Researcher: The target is an OmpA-like domain-containing protein from Pseudomonadota, possibly just one domain: MLPQKINFSADALFDFDKAALKPAGKAMLDELTRLLQGANYEVILAIGHTDRIGSAAYNQRLSVRRAEAVKKYLTEKGIPPNRVYADGKGKTQPLTKPSDCKSRQSRRLLIACLQPDRRVDIEVTGTK

The starting design is a 63-residue minibinder: QKSESELNLLLVQIRLFLVYVEAYMEEFKELYKKGDYKEAEELEEEDEGIMAFLKKSIEEAAQ

The predicted pose of the binder on its target:
Amino acid sequence: MLPQKINFSADALFDFDKAALKPAGKAMLDELTRLLQGANYEVILAIGHTDRIGSAAYNQRLSVRRAEAVKKYLTEKGIPPNRVYADGKGKTQPLTKPSDCKSRQSRRLLIACLQPDRRVDIEVTGTK
Amino acid sequence: QKSESELNLLLVQIRLFLVYVEAYMEEFKELYKKGDYKEAEELEEEDEGIMAFLKKSIEEAAQ
């Protein structure tokens, strides 16, 4: 069975350093909830991730708050609360490698390069 | 009662991409109409990274 993992850009879901959903983020989660209601699933896990900039403790807290905001929104849209879970991994699970984003140019270019790490992953289990 | 359909990851990713594009275009249009050009420029810069991320997600789901 192929992995049932859906990656959401945190930049699309939230403003910088925040856990409140943007209109585009809500629109994407609305579509996800419609698609999930047509699917056979048991559990949904929302996992927050950050880039490596900043402290581990700060990033851990931000990633948890972001995942919880996603869970809250999904349950408000009709997903049963006992089938949705939220977790945060801070900066511990990057998609970029330390060698990928060696910018000699500017911090702005570094932040842009690290964008793939800024995400919320939705894992859907129990599909057939 | 559970549906028997399996979640189609490629379809999901394509639909999420289309929804994002529509929402982005609407937000950009509203900012521009209000004369909030600095904010519109910032949104456009952010969109470049998000679009690349979404296209890669579709590409991965197609494999």

How does it sit?

Modeller: All structures and outcomes here are computed, not measured, so real binding may differ. On binder helix 1, L7, V12, L16, V19 and Y20 cover a hydrophobic patch including target I6, F8, M28 and L35. On helix 2, I50 and F53 lie across target residues from N7 to A12. Binder R15, E45 and E46 form salt bridges with target E31, R108 and K22, respectively.

Researcher: How do the binder mutations S5F, G49Q and F53L change binding?

Modeller: They are predicted to erode it sharply, leaving no reliable pose. Binder F53 lay against target N7, F8, S9, Q115 and P116. Leucine may cover that broad surface poorly, though any of the three mutations could be responsible.

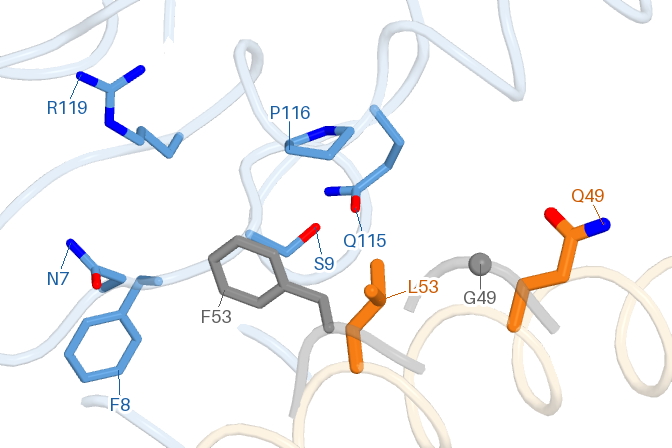
F53L and G49Q near target N7, F8 and Q115, with old side chains gray, new ones orange and target residues blue. These views use one predicted model apiece and draw its polar contacts as dashes; the text goes by what most predictions agree on, which may be fewer bonds.

Researcher: With E6N, E46M and S57V, does the starting design hold on as well?

Modeller: No, its predicted hold is far weaker and its placement uncertain. Methionine cannot keep binder E46's salt bridge to target K22, which may contribute.

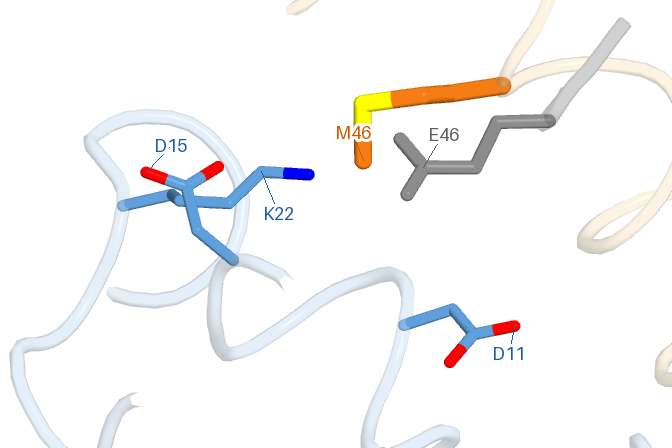
E46M beside target D11, D15 and K22.

Researcher: Do E6Y, L16H and E46F weaken or strengthen the association?

Modeller: They are expected to weaken it greatly, with no dependable pose. Binder L16 touched target F8, M28 and E31, a largely greasy site that probably disfavors polar histidine. Binder E46's charge is also gone.

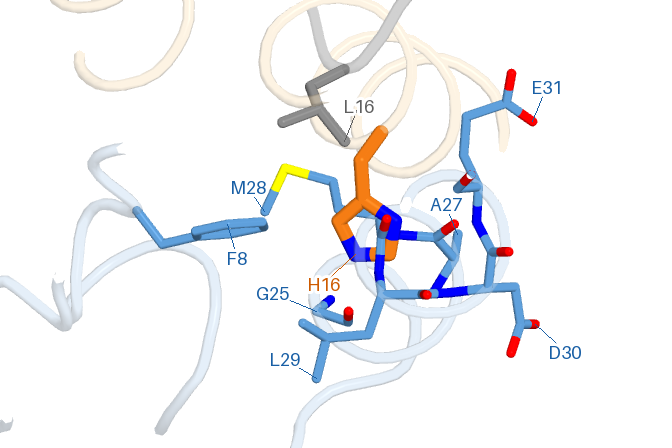
L16H, overlaid on the earlier design's pose, near target F8, M28 and E31.

Researcher: What do L11E, A23V and M25E do to binding?

Modeller: They boost predicted binding. Binder A23 touched only target A24, while the larger valine also reaches P23, plausibly improving the fit. Binder E11 grazes target L35, and binder E25 makes no lasting contact. This mutant becomes the best design so far.

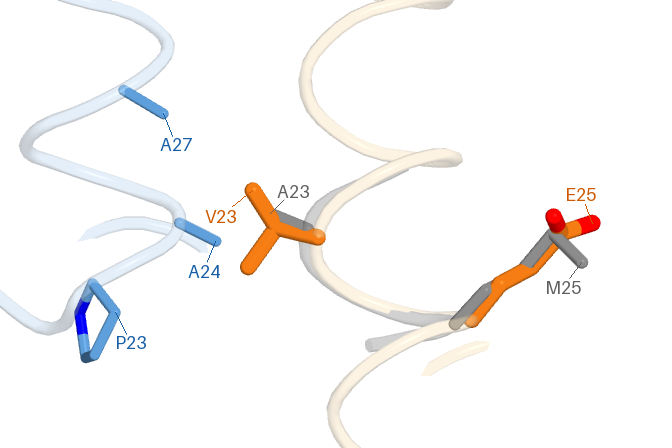
A23V and M25E, with target P23, A24 and A27.

Researcher: Does that design hold on as well with N8F, V12I and S57N added?

Modeller: Yes, and even better, the prediction says. Binder N8 had no stable partner, but phenylalanine rests on target L35 and L36, probably burying more hydrophobic surface. Binder I12 keeps valine's partners, and N57 hydrogen-bonds to the backbone of target N7, which serine only brushed. Although binder S5 and L7 lose some contacts, this is now the best design so far, and the one to build on.

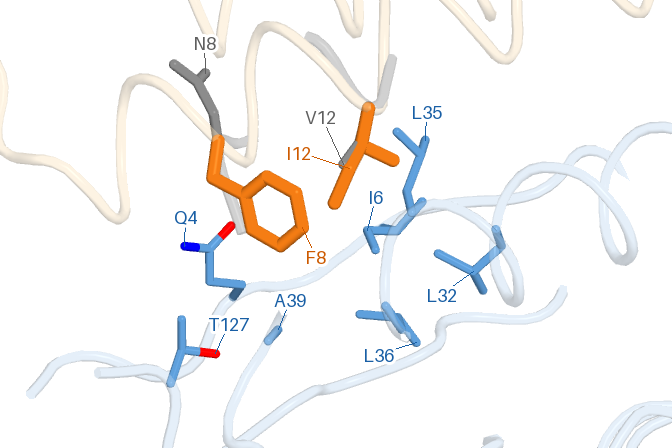
V12I and N8F near target I6, L35 and L36.

Researcher: Do R15A, V19T and D36K weaken or strengthen its association?

Modeller: Neither, as modelled, so they are not kept. Binder position 15 loses target L35 but no longer puts a positive charge near target R34, perhaps an even trade. Binder T19 retains target A27 and M28 but loses E31. Binder K36 sits in a loop without lasting target contact.

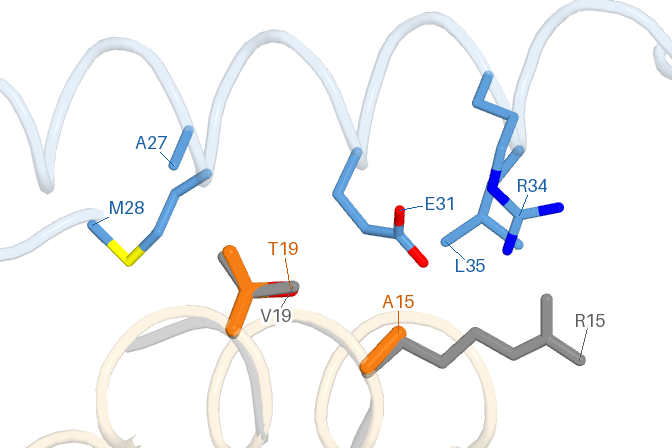
V19T and R15A near target M28, E31 and R34.

Researcher: How do E6Q, E46D and I50T affect binding?

Modeller: Predicted binding falls steeply. The shorter binder D46 loses the salt bridge to target K22. Binder I50 spanned target S9, D11 and A12, whereas threonine keeps only A12. Both losses may loosen helix 2.

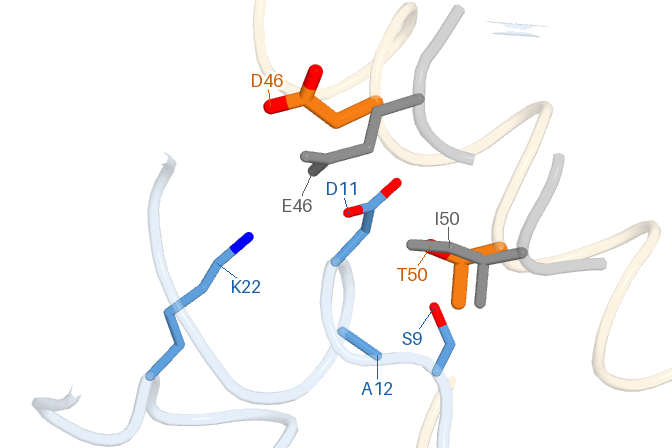
I50T and E46D near target S9, D11, A12 and K22.

Researcher: Does the S5E, E6T, Q13R mutant keep its grip?

Modeller: No, its expected grip is much poorer. Binder position 5 loses a backbone hydrogen bond to target Q4. Binder R13 gains one to the backbone of target K5, apparently without compensating.

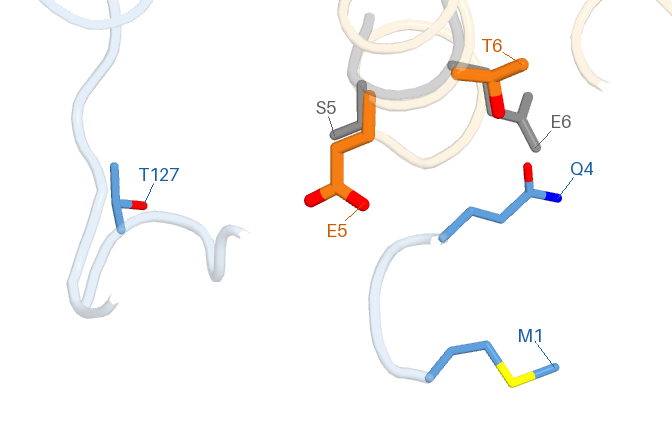
S5E and E6T near target M1, Q4 and T127.

Researcher: Is the association weaker or stronger with R15H, Y20H and E27T?

Modeller: Far weaker, by prediction. Binder H15 hydrogen-bonds to target E31, but binder H20 gives up tyrosine's contacts with target A12, A24 and M28. The smaller ring probably cannot span them.

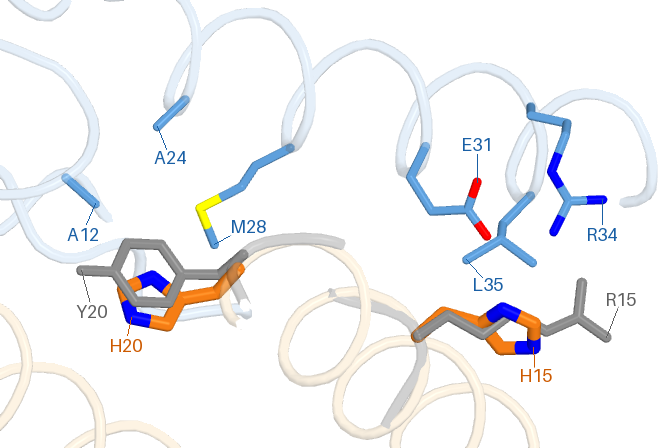
R15H and Y20H near target A12, A24, M28 and E31.

Researcher: What happens to binding with E4W, F8I and N57Q?

Modeller: It is predicted to drop heavily. Isoleucine loses binder F8's contacts with target L35 and L36, suggesting that hydrophobicity without reach is insufficient. Binder Q57 touches target N7 but lacks asparagine's hydrogen bond.

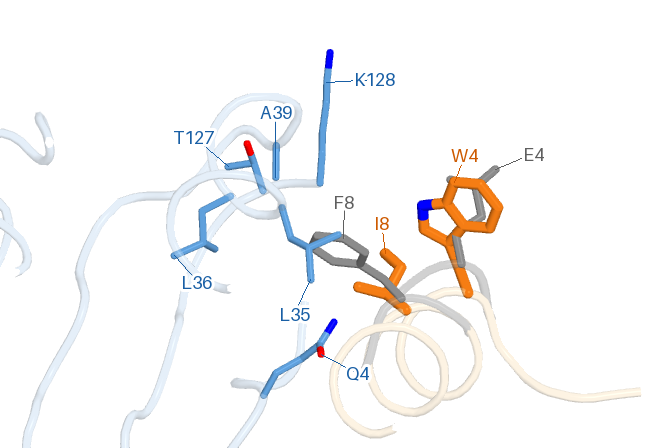
F8I and E4W near target Q4, L35 and L36.

Researcher: Does the F8A, L9F, E27Q mutant hold on as well?

Modeller: No, far less well in the model. Binder A8 cannot reach the two target leucines, and binder I12 loses target I6. The new ring at binder position 9 meets target K5, seemingly a poor substitute.

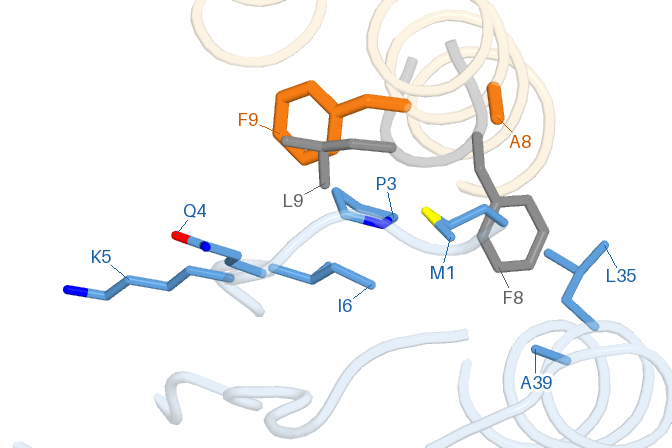
L9F and F8A near target K5, I6 and L35.

Researcher: Do Q13F, R15K and E27N weaken or strengthen the association?

Modeller: They greatly weaken the computed association. Binder F13 gains packing against target I6, binder K15 keeps arginine's partners, and binder E46 slips off target D11. These contacts do not explain so large a drop.

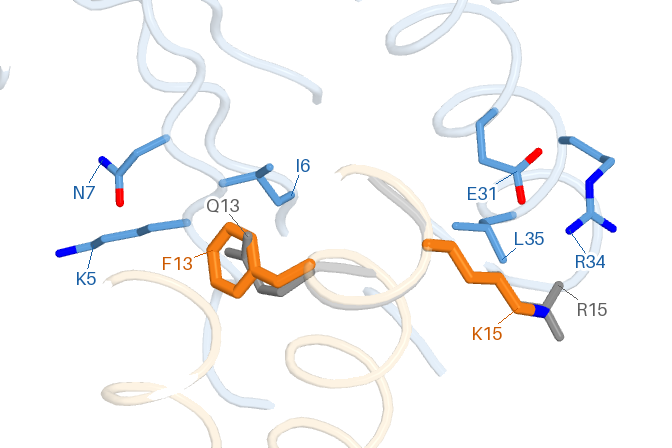
R15K and Q13F near target I6, E31 and L35.

Researcher: How does binding respond to E6D, L9V and F53Q?

Modeller: It is expected to suffer badly. Of the surface under binder F53, glutamine keeps only target P116, which suggests the flat ring matters. Binder F8 also loses target L35.

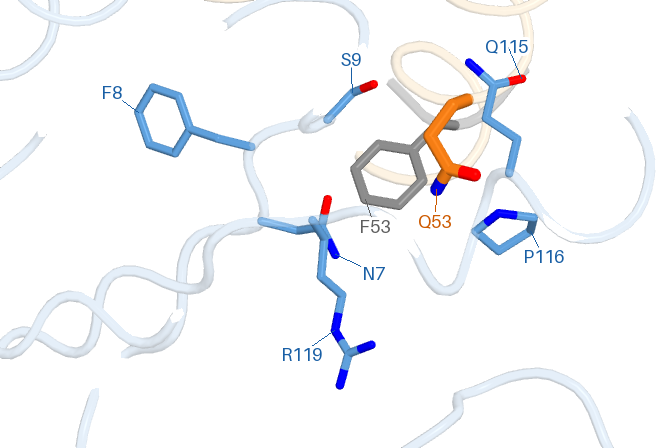
F53Q near target N7, F8, S9 and P116.

Researcher: Does the hold survive R15I, V19Y and N57S?

Modeller: The predicted hold is much weaker, with no trustworthy pose. Tyrosine may crowd the spot where binder V19 met target A27, M28 and E31, and serine probably forfeits the hydrogen bond to target N7.

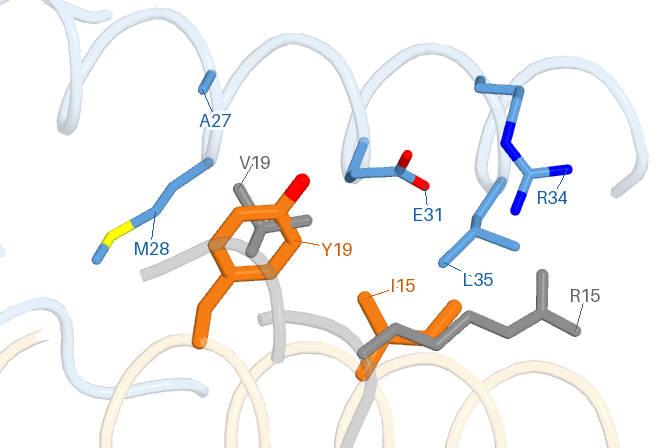
V19Y and R15I near target A27, M28 and E31.

Researcher: Which way do Q13F, E46N and I50H move the association?

Modeller: Toward a far weaker one, as modelled, and the placement is unresolved. Asparagine lacks the charge that paired with target K22, and histidine may fit poorly where binder I50 lay against target A12.

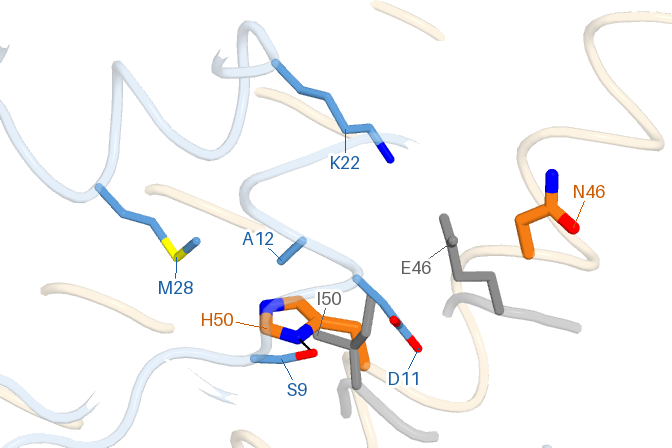
I50H and E46N near target D11, A12 and K22.

Researcher: How do F8S, E46H and I50L change binding?

Modeller: They severely erode predicted binding, and no convincing pose emerges. The binder loses both its ring against target L35 and its acid beside target K22, so leucine cannot be judged separately.

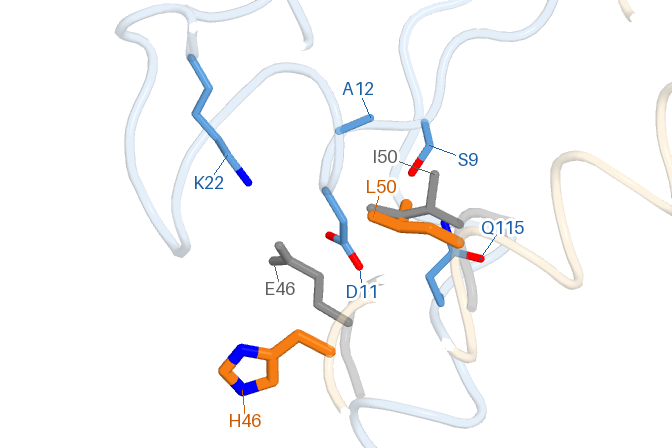
I50L and E46H near target S9, D11 and K22.

Researcher: Does the R15H, V23P, E27K mutant hold on as well?

Modeller: No, it is expected to hold far less well. Binder H15 hydrogen-bonds to target E31, but proline loses valine's contacts with target P23 and A24. Lacking a backbone NH, it may also distort helix 1.

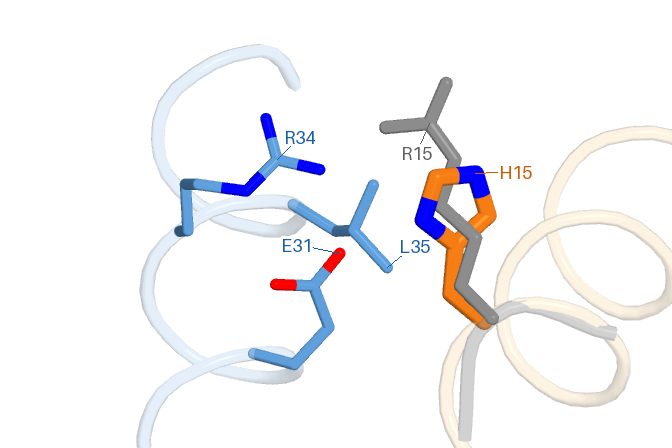
R15H beside target E31, R34 and L35.

Researcher: Which design is best overall?

Modeller: The one carrying N8F, L11E, V12I, A23V, M25E and S57N. It is predicted to bind far better than the start, with a confidently modelled interface: QKSESELFLLEIQIRLFLVYVEVYEEEFKELYKKGDYKEAEELEEEDEGIMAFLKKNIEEAAQ

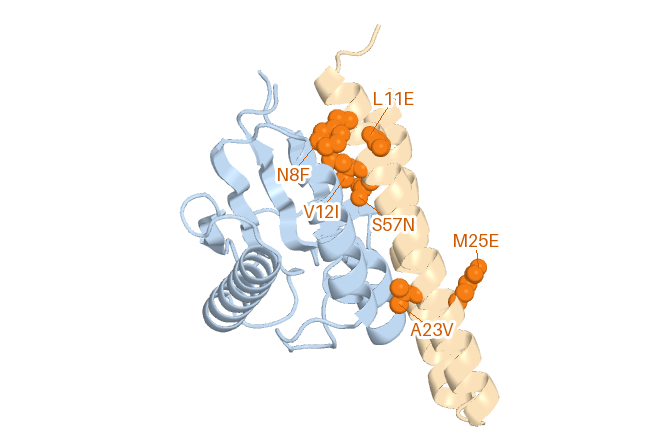
The final complex, with the target pale blue, the binder pale orange and side chains that differ from the start as orange spheres.

Researcher: What does this target want from a binder?

Modeller: Mutations came in threes, so individual roles are inferred. On binder helix 1, the predictions favor large aromatics at 8 and 20 and aliphatic side chains at 12, 16 and 23, covering the patch around target M28 and L35. Binder position 19 suits something compact, valine or threonine, and arginine at 15 appears dispensable.

On helix 2, they favor glutamate at 46 to reach target K22, isoleucine at 50, phenylalanine at 53 over the target's strand, and asparagine at 57 to bond with that strand's backbone. They argue against shrinking the aromatics, shortening or neutralizing binder E46, putting polar residues at 16 or 50, adding bulk at 19, or placing proline at 23.